# Reworking an antibody against a DUF2218 domain protein, one design at a time

The target is a DUF2218 domain-containing protein from an unclassified Acinetobacter. The binder is an antibody Fv, with one heavy and one light variable domain. Nobody has measured binding here: the structures and the outcomes alike are computed by a structure prediction model.

Target sequence: MKTTTTIESSEALRIAKRLSNHWKHKFDVANTDDQYQIFMPKVTVELSIQPDQLHVSIVNKEEISLEELIRLENIVLDHINRMVQADYQVVWSRES

Starting design, heavy then light chain: VH: EVQLVESGGGLVQPGGSLRLSCAASGFTISDSPIHWVRQAPGKGLEWVAAISDDGEDTYYADSVKGRFTISADTSKNTAYLQMNSLRAEDTAVYYCSRDVLDFYEAVWGQGTLVTVSS VL: DIQMTQSPSSLSASVGDRVTITCRASQDGRIFAAWYQQKPGKAPKLLIYSYRTLQSGVPSRFSGSRSGTDFTLTISSLQPEDFATYYCQQALYFPFTFGQGTKVEIK

The two are predicted to dock like this:
């Protein structure tokens, strides 16, 4: 189960690095050259870097309610915005 | 335990310069953004400057822009505030603090007094 | 710049009272608001971030809320250790401006 969005930004790498650096104190984190992962209790947040885009995925490790998923979507977006002082607006696509 | 300790405050004449230090212990200075906040005697809090965790972005209040420079040295685990062209209105206790968003314990230093007076 | 207009500038209250402090942002929209407590001679202490989330170790009698551009700090039952000055701050858009403070004094 996966929910995704795309953020148009030339700062994708900066966002991913800063967000991983922020969350590493509470969660395990990992990265490759073009993807960062944050392993939360019920989901993995994945940040995939493109030249002018950041692809964001929330991948369920276990069942979570829609309400909790929406809360996580909002938390992730709010943190991304804070990392670069932006006000991105997104629509999340949820796959089953 | 997690601490920030400011130092470098003192008495300086208008037009002078001073460098404040913010030494971190119990965490790495590059783990989060660092802020400087000041408080003039008997007055409220005023945000002054911030540096991103990676040191690549710096931000300043309009009142200090062009005169103050924030920086960080990860090898010394210390952030700095270089204050140039000091004015009487810069007289304040200067605090450094760790940026918090959702789960760090807030960390503020005890402050260092800067007095700008003839 | 976003101005944070805090009210009241001071108030007197008794132990056990419900205390409400309001901070108005000069612009609409989502902003991260924080609330700080400061006692004389001490550094500020973060109480609330993201307008409603309690910092670890902060008593549950403190709460934060938002209605439009108005942010509210509430102390549901004032305790002796709560007599202090309180500041709001917006912490999303630079500069991260503070309100002018509210001094909570013993009646």

Residues are numbered sequentially along each chain shown.

## The starting design and how it sits

The antibody lies across two target helices and the loop that follows the second. The heavy chain brings many acids to a basic surface: Asp53, Asp54 and Asp57 pair with the target's Arg18, Glu56 with Arg14, Asp31 with Lys24, and Asp99 with Arg82. Heavy Leu101, Phe103 and Tyr104 add greasy and aromatic contacts around target His22, Trp23 and His25. The light chain covers the other side, where Arg30 pairs with target Asp78, Phe32 rests on Asp78 and Arg82, and residues 91 to 96 follow the loop from Gln85 to Asp87.

Each design below changes the template, meaning the best design so far.

## Light Y93R

This design replaces Tyr93, in CDR-L3, with arginine, and it is predicted to bind more tightly. Tyr93 hydrogen-bonds to the target's Asp87 and lies against it. Arg93 keeps the packing, forms a salt bridge with Asp87, and reaches the backbone of Ala86 with its side chain. The likely reason is charge, since a positive group suits an acid. Heavy Asp102 loses its contacts with target Trp23 and His79. The substitution joins the template.

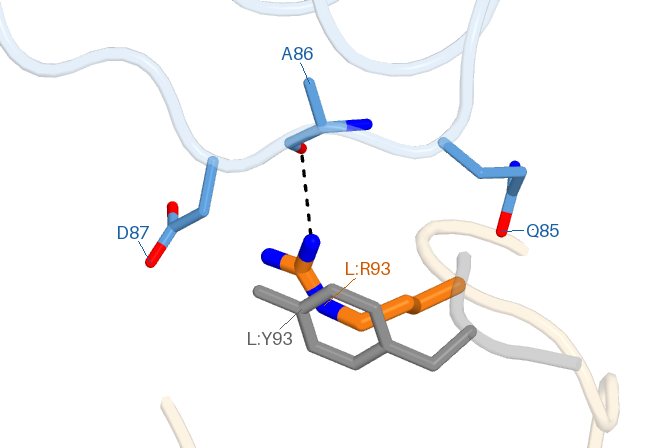
Light Y93R, with the old side chain in gray, the new one in orange, and target Gln85, Ala86 and Asp87 in blue. These views use one predicted model apiece and draw its polar contacts as dashes; the discussion ignores those that don't recur across predictions.

## Heavy S52G, D53W and D99H

Three heavy-chain substitutions, two in CDR-H2 and one in CDR-H3, give a design expected to be a much weaker binder. In the template, Ser52 hydrogen-bonds to target Arg18, Asp53 forms a salt bridge with Arg18 and a hydrogen bond to Asn21, and Asp99 pairs with Arg82. The model finds no dependable placement for the new design, so its contacts can't be read. Losing two acids that face arginines is a plausible cause, but the three edits can't be separated. The template stands.

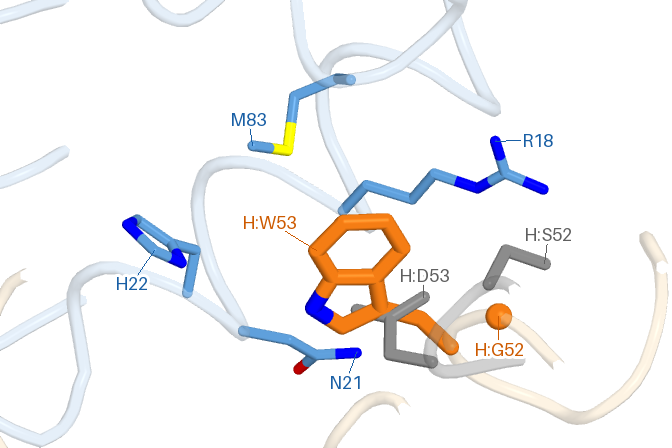
Heavy D53W and S52G near target Arg18, Asn21, His22 and Met83.

## Heavy S32Y with light L92R

Ser32 in CDR-H1 becomes tyrosine and Leu92 in CDR-L3 becomes arginine; predicted binding is about the same. Both newcomers find partners. Tyr32 stacks up contacts with target His25, including a hydrogen bond, while Arg92 pairs with Asp87, lies against Asn81 and hydrogen-bonds to the backbone of Ala86. Elsewhere, heavy Ser30 loses Asn21, Glu56 loses Arg14, and Tyr104 loses the backbone of His22. These losses may offset the gains. The template is unchanged.

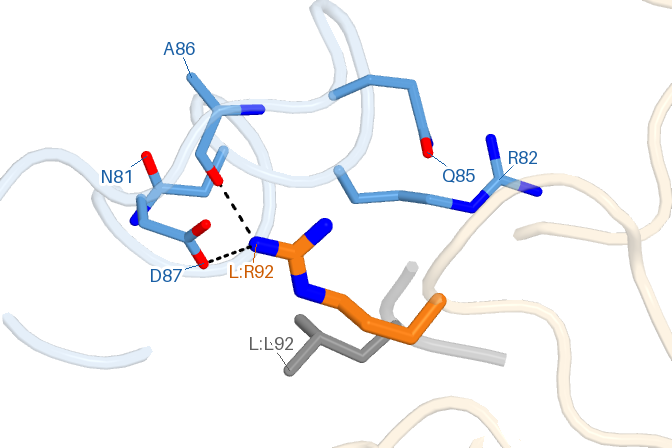
Light L92R beside target Asn81, Arg82, Gln85, Ala86 and Asp87.

## Light R30D

Arg30, in CDR-L1, becomes aspartate, and this single substitution is predicted to weaken binding greatly. Arg30 holds a salt bridge with the target's Asp78. Aspartate reverses the charge, which probably sets two acids against each other. The model no longer places the binder with confidence. With no other edit involved, the predicted loss belongs to this position. The template keeps Arg30.

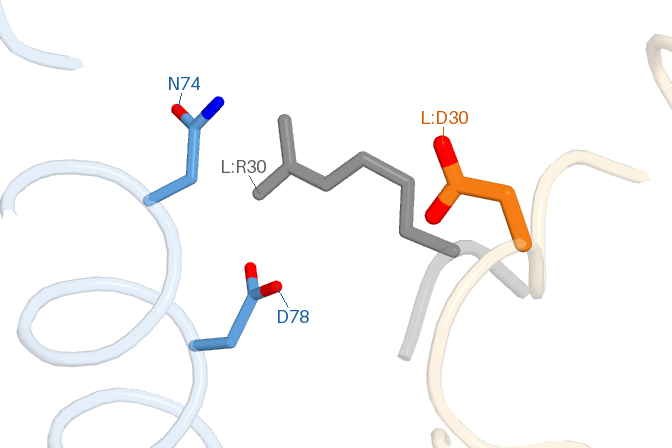
Light R30D near target Asn74 and Asp78, with the variant laid onto the earlier design's pose.

## Heavy S30D

Ser30, in CDR-H1, becomes aspartate, with essentially no change in predicted binding. The residue's contact is a hydrogen bond from its own backbone to target Asn21, and that bond survives. This probably explains the tolerance, because the side chain isn't what makes the contact. Nearby, heavy Asp102 regains Trp23 and His79 while Phe103 leaves Trp23. The edit is not carried forward.

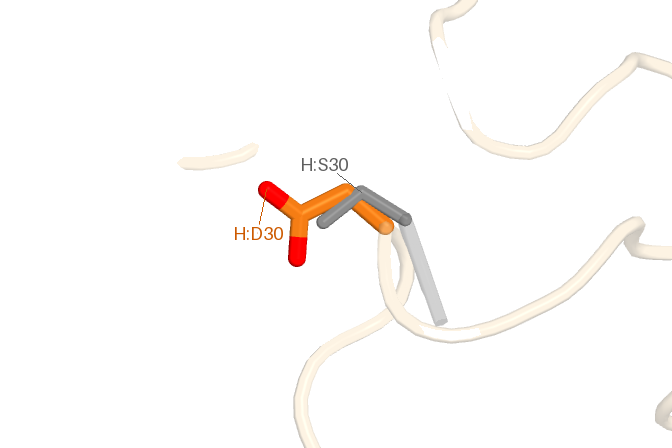
Heavy S30D, where no target residue is close enough to be drawn.

## Heavy F103K and Y104G with light F96L

Two CDR-H3 aromatics become lysine and glycine, and a CDR-L3 phenylalanine becomes leucine; the design is expected to be a weaker binder. In the template, heavy Phe103 nestles among target His22, Trp23, Lys26 and Phe27, Tyr104 packs against and hydrogen-bonds with His22 and His25, and light Phe96 covers Arg82. None of the replacements holds a lasting contact, and the whole binder settles in a different pose. The lost aromatic surface may be to blame, though no single edit can be. The template stays.

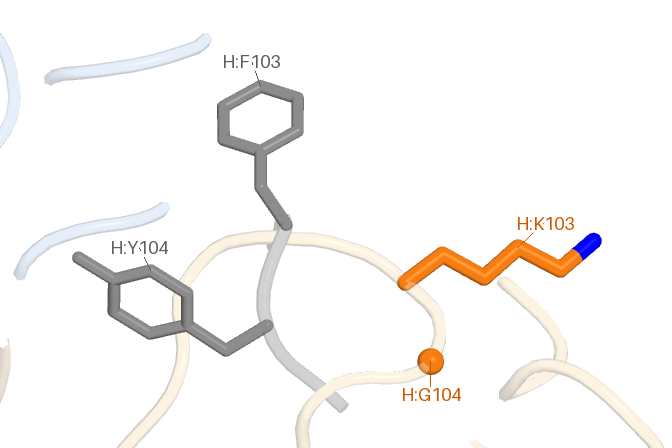
Heavy F103K and Y104G, with the old binder laid onto the new pose and no target residue close enough to be drawn.

## Heavy L101F and Y104K with light L92R

Here Leu101 becomes phenylalanine, Tyr104 lysine and light Leu92 arginine, and the design is predicted to bind far more weakly. Leu101 rests against target His22 and Arg82, Tyr104 engages His22 and His25, and Leu92 only grazes Arg82 and Gln85. No reliable pose emerges for the variant. Since L92R was harmless alongside S32Y, suspicion falls on the heavy pair; Lys104 would bring positive charge to an already basic helix. That remains an inference. The template is kept.

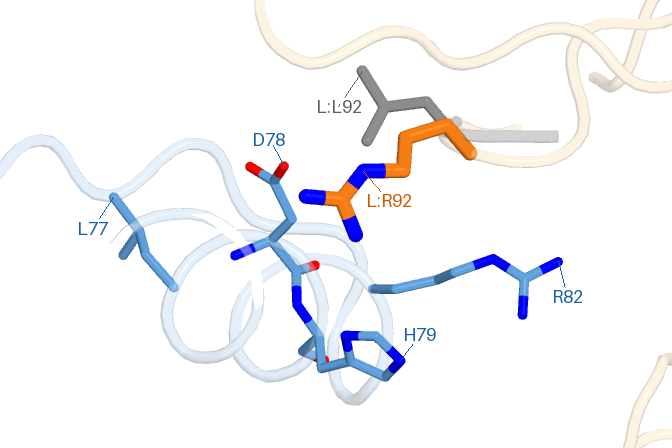
Light L92R near target Leu77, Asp78, His79 and Arg82, with the variant laid onto the earlier design's pose.

## Heavy S32Y with light I31L and L92R

This design puts S32Y and L92R together again and adds I31L in CDR-L1; it is predicted to bind more tightly. Tyr32 again meets target His25, and Arg92 again pairs with Asp87. The new element is Leu31, which sits firmly against Asp78 and His79 where Ile31 merely brushed Ile75 and Asp78. As the other two made no difference as a pair, Leu31's better packing is the likeliest source of the gain, perhaps only in their company. All three substitutions enter the template.

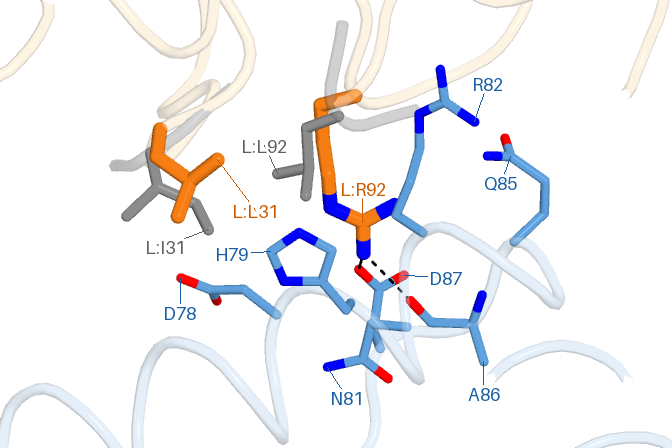
Light L92R and I31L among target Asp78, His79, Asn81, Arg82, Gln85, Ala86 and Asp87.

## Heavy F103W with light R30G and R92L

Phe103 becomes tryptophan, Arg30 glycine and Arg92 leucine, and predicted binding is much weaker. Trp103 keeps none of Phe103's contacts with target Trp23, Lys26 and Phe27. Gly30 gives up the salt bridge to Asp78, and Leu92 gives up the one to Asp87. Removing two positive charges that face acids is a reasonable explanation, and it agrees with R30D, but the tryptophan may contribute too. The template remains.

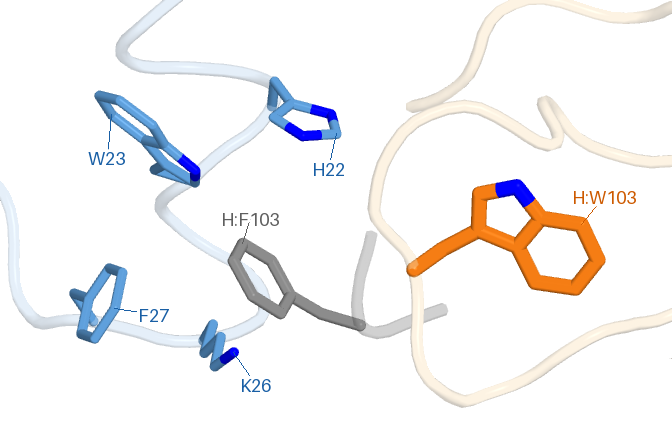
Heavy F103W near target His22, Trp23, Lys26 and Phe27.

## Light F32D, A91E and R92Q

Three light-chain substitutions, one in CDR-L1 and two in CDR-L3, yield a design expected to be a far weaker binder. Phe32 spreads over target Asp78, His79 and Arg82; Asp32 holds none of them. Glu91 preserves the backbone hydrogen bond to Arg82. Gln92 keeps its backbone bond to Gln85 but loses the salt bridge with Asp87. An acid in place of an aromatic ring beside Asp78 is probably unfavorable, although the edits are not separable. The template doesn't change.

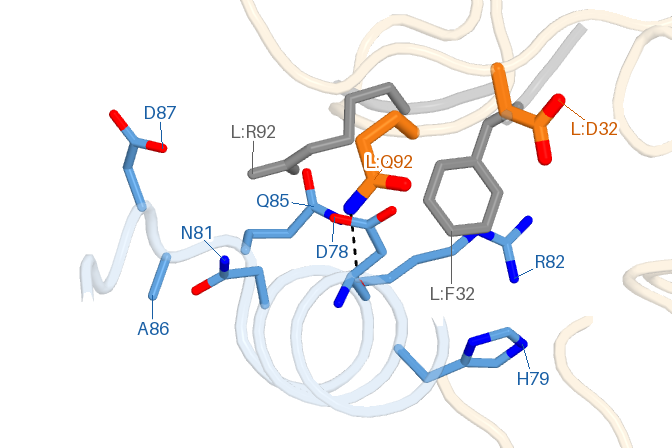
Light R92Q and F32D among target Asp78, His79, Asn81, Arg82, Gln85, Ala86 and Asp87.

## Heavy P33D with light F94Y

Pro33 in CDR-H1 becomes aspartate and Phe94 in CDR-L3 becomes tyrosine, and the pair is predicted to strengthen binding. Pro33 has no lasting contact, whereas Asp33 forms a salt bridge with target Arg18 and a hydrogen bond to His22. Tyr94 simply keeps Phe94's contacts with Gln85. The new acid opposite a basic residue is the more visible change, though heavy Asp54 and Asp57 release Arg18 as it arrives. Both edits are carried forward.

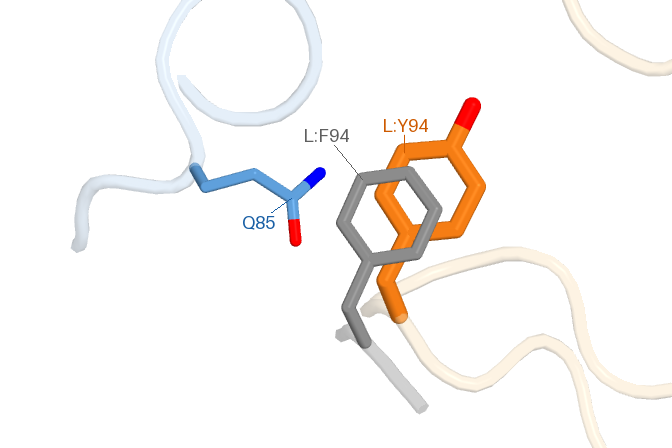
Light F94Y against target Gln85.

## Heavy F103L with light G29I and A91S

Phe103 becomes leucine, Gly29 isoleucine and Ala91 serine, and the design is predicted to bind more tightly. The contacts don't say why. By now Phe103 has no lasting contact, and Leu103 only skims target Arg82. Ile29 touches nothing, and Ser91 keeps the backbone bond to Arg82. Heavy Leu101 gains Met83 and light Arg92 regains Asn81 and Gln85, while heavy Tyr59 and light Phe96 lose contacts. All three substitutions join the template.

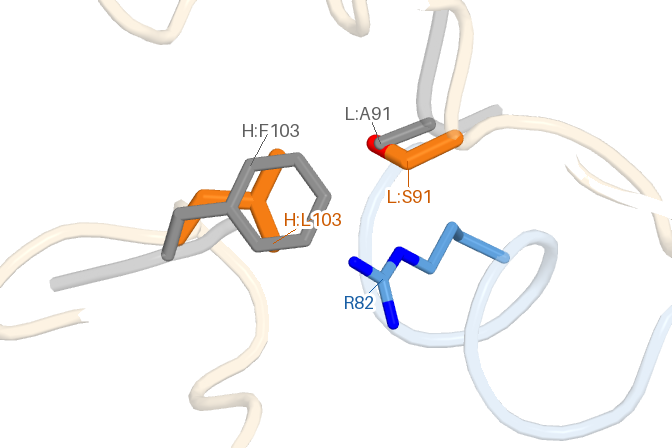
Heavy F103L and light A91S near target Arg82.

## Heavy D99N with light L31P and S91K

Asp99 becomes asparagine, Leu31 proline and Ser91 lysine, and predicted binding is far weaker. Asn99 no longer forms the salt bridge with target Arg82, and Pro31 barely meets Asp78. Lys91 retains its backbone bond to Arg82. The missing negative charge at 99 is a sensible suspect, as it was with D99H, but again it comes with company. The template holds.

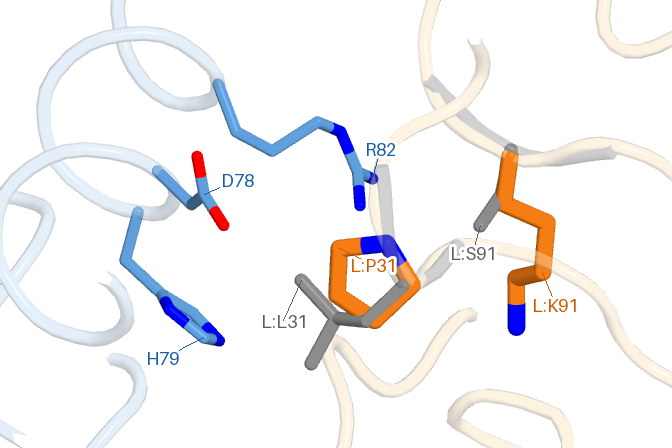
Light S91K and L31P near target Asp78, His79 and Arg82.

## Heavy Y32Q with light F32Y and S91Q

Heavy Tyr32 becomes glutamine, light Phe32 tyrosine and light Ser91 glutamine; the design is expected to be a weaker binder. Heavy Gln32 leaves target His25 and only touches His22. Light Tyr32 keeps Asp78 and Arg82 but drops His79, and Gln91 keeps its backbone bond. Reduced packing could explain the result, but its source is unclear from this design. The template is retained.

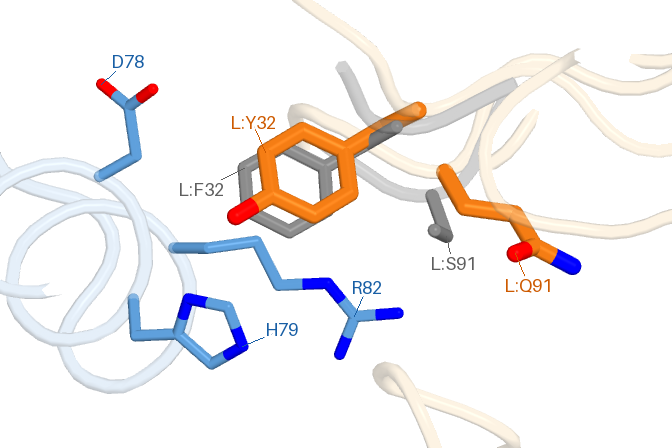
Light F32Y and S91Q near target Asp78, His79 and Arg82.

## Heavy Y32Q

Now the same heavy substitution stands alone, and predicted binding is about the same as the template's. Tyr32 loses its packing on target His25 and Gln32 makes no lasting contact, so that packing seems worth little. By inference, the previous design's weakness lies with its light-chain pair or with the combination. The template keeps Tyr32.

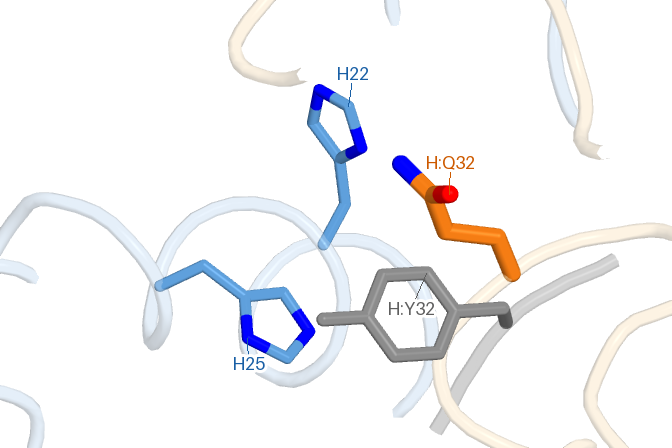
Heavy Y32Q near target His22 and His25.

## Heavy D102A

Asp102, in CDR-H3, becomes alanine, and predicted binding hardly moves. The salt bridge to target Lys26 disappears, leaving Ala102 with slight contact to His22 and Trp23. Heavy Asp31 gains a hydrogen bond to His25, which may compensate. Evidently not every charge pair carries equal weight in the predictions. The edit is not adopted.

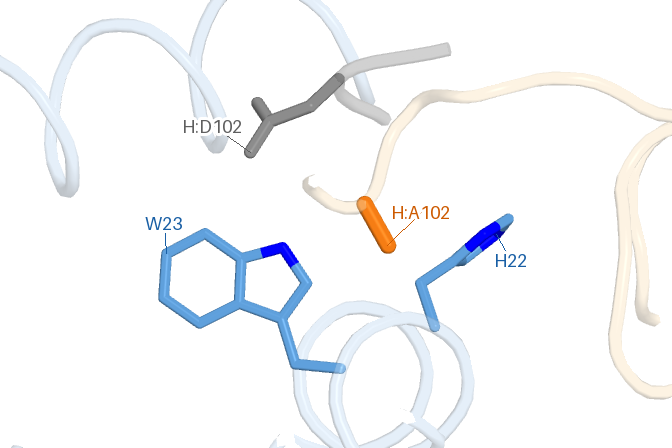
Heavy D102A near target His22 and Trp23, with the old binder laid onto the new pose.

## Heavy D31Y, D33M and L101Q

Two CDR-H1 acids become tyrosine and methionine, and Leu101 becomes glutamine; predicted binding is far weaker. Tyr31 loses the salt bridge to target Lys24, and Met33 loses Arg18 and His22. Gln101 keeps its backbone bond to Arg82 but leaves His22, Trp23, His79 and Met83. Heavy Asp54 and Asp57 turn to Arg18, apparently without making up the difference. Lost negative charge is a likely factor, though the polar residue at 101 may matter as much. The template stands.

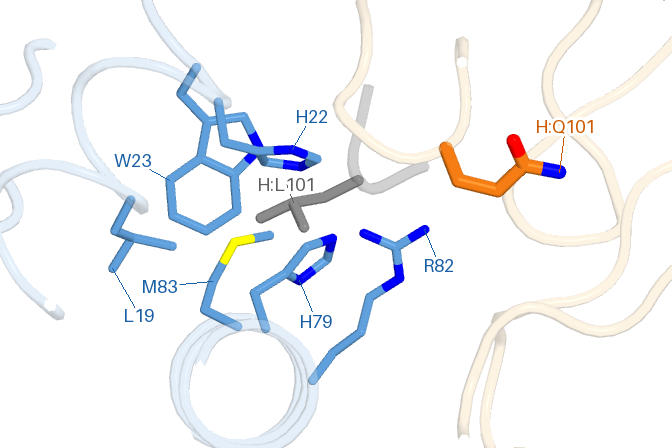
Heavy L101Q near target Leu19, His22, Trp23, His79, Arg82 and Met83.

## Heavy D33Y and D57E

Asp33 becomes tyrosine and Asp57 in CDR-H2 becomes glutamate, and the design is predicted to bind far more weakly. Tyr33 still hydrogen-bonds to target Arg18 but has no salt bridge and no bond to His22. Glu57 keeps its pairing with Arg14 and adds Arg18. Because charge is preserved at 57, position 33 looks the likelier culprit, without proof. The template is unchanged.

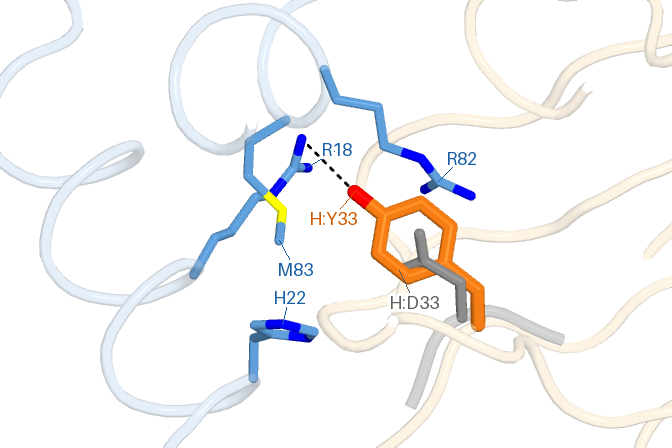
Heavy D33Y near target Arg18, His22, Arg82 and Met83.

## The final design

The best design overall is the one that introduced heavy F103L with light G29I and A91S. It is predicted to bind far more tightly than the starting design.

Final design, heavy then light chain: VH: EVQLVESGGGLVQPGGSLRLSCAASGFTISDYDIHWVRQAPGKGLEWVAAISDDGEDTYYADSVKGRFTISADTSKNTAYLQMNSLRAEDTAVYYCSRDVLDLYEAVWGQGTLVTVSS VL: DIQMTQSPSSLSASVGDRVTITCRASQDIRLFAAWYQQKPGKAPKLLIYSYRTLQSGVPSRFSGSRSGTDFTLTISSLQPEDFATYYCQQSRRYPFTFGQGTKVEIK

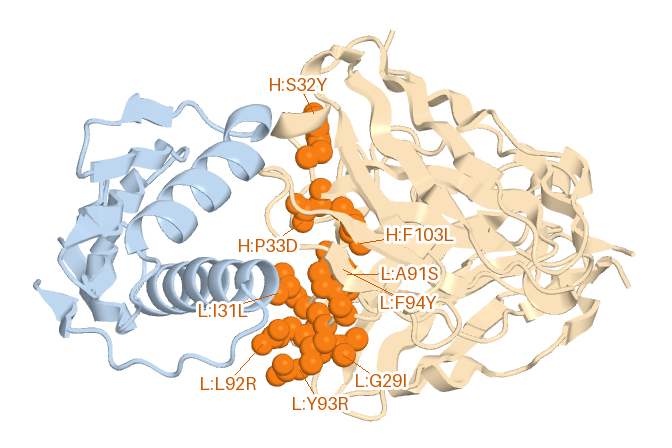
The whole final complex, with the target in pale blue, the binder in pale orange, and the side chains that differ from the start as orange spheres.

## What this target wants from a binder

The predictions favor matching charge on both sides. Against the basic helices, the heavy chain does best with acids: Asp33 and Asp53 toward Arg18, Asp31 toward Lys24, and Asp99 toward Arg82. Every design that replaces one of these scores as much weaker, though always with other edits present. Asp102 appears dispensable.

The light chain wants the opposite charge. Arg30 toward Asp78 is the clearest case, since reversing it alone is predicted to be very costly. Arg93, toward Asp87, is a gain on its own; Arg92 faces the same acid, with less certain value.

Between these charges, the predictions favor leucine at heavy 101 and light 31, and phenylalanine at light 32. Tyrosine at heavy 104 also looks worth keeping. The evidence for these four comes from combined edits. Heavy 30 and 32 tolerate change, and light 91 holds Arg82 through its backbone, whatever its side chain. The benefit of Leu103, Ile29 and Ser91 remains unexplained. Above all, avoid acids beside Asp78, and avoid trading the key heavy-chain acids for neutral or bulky residues.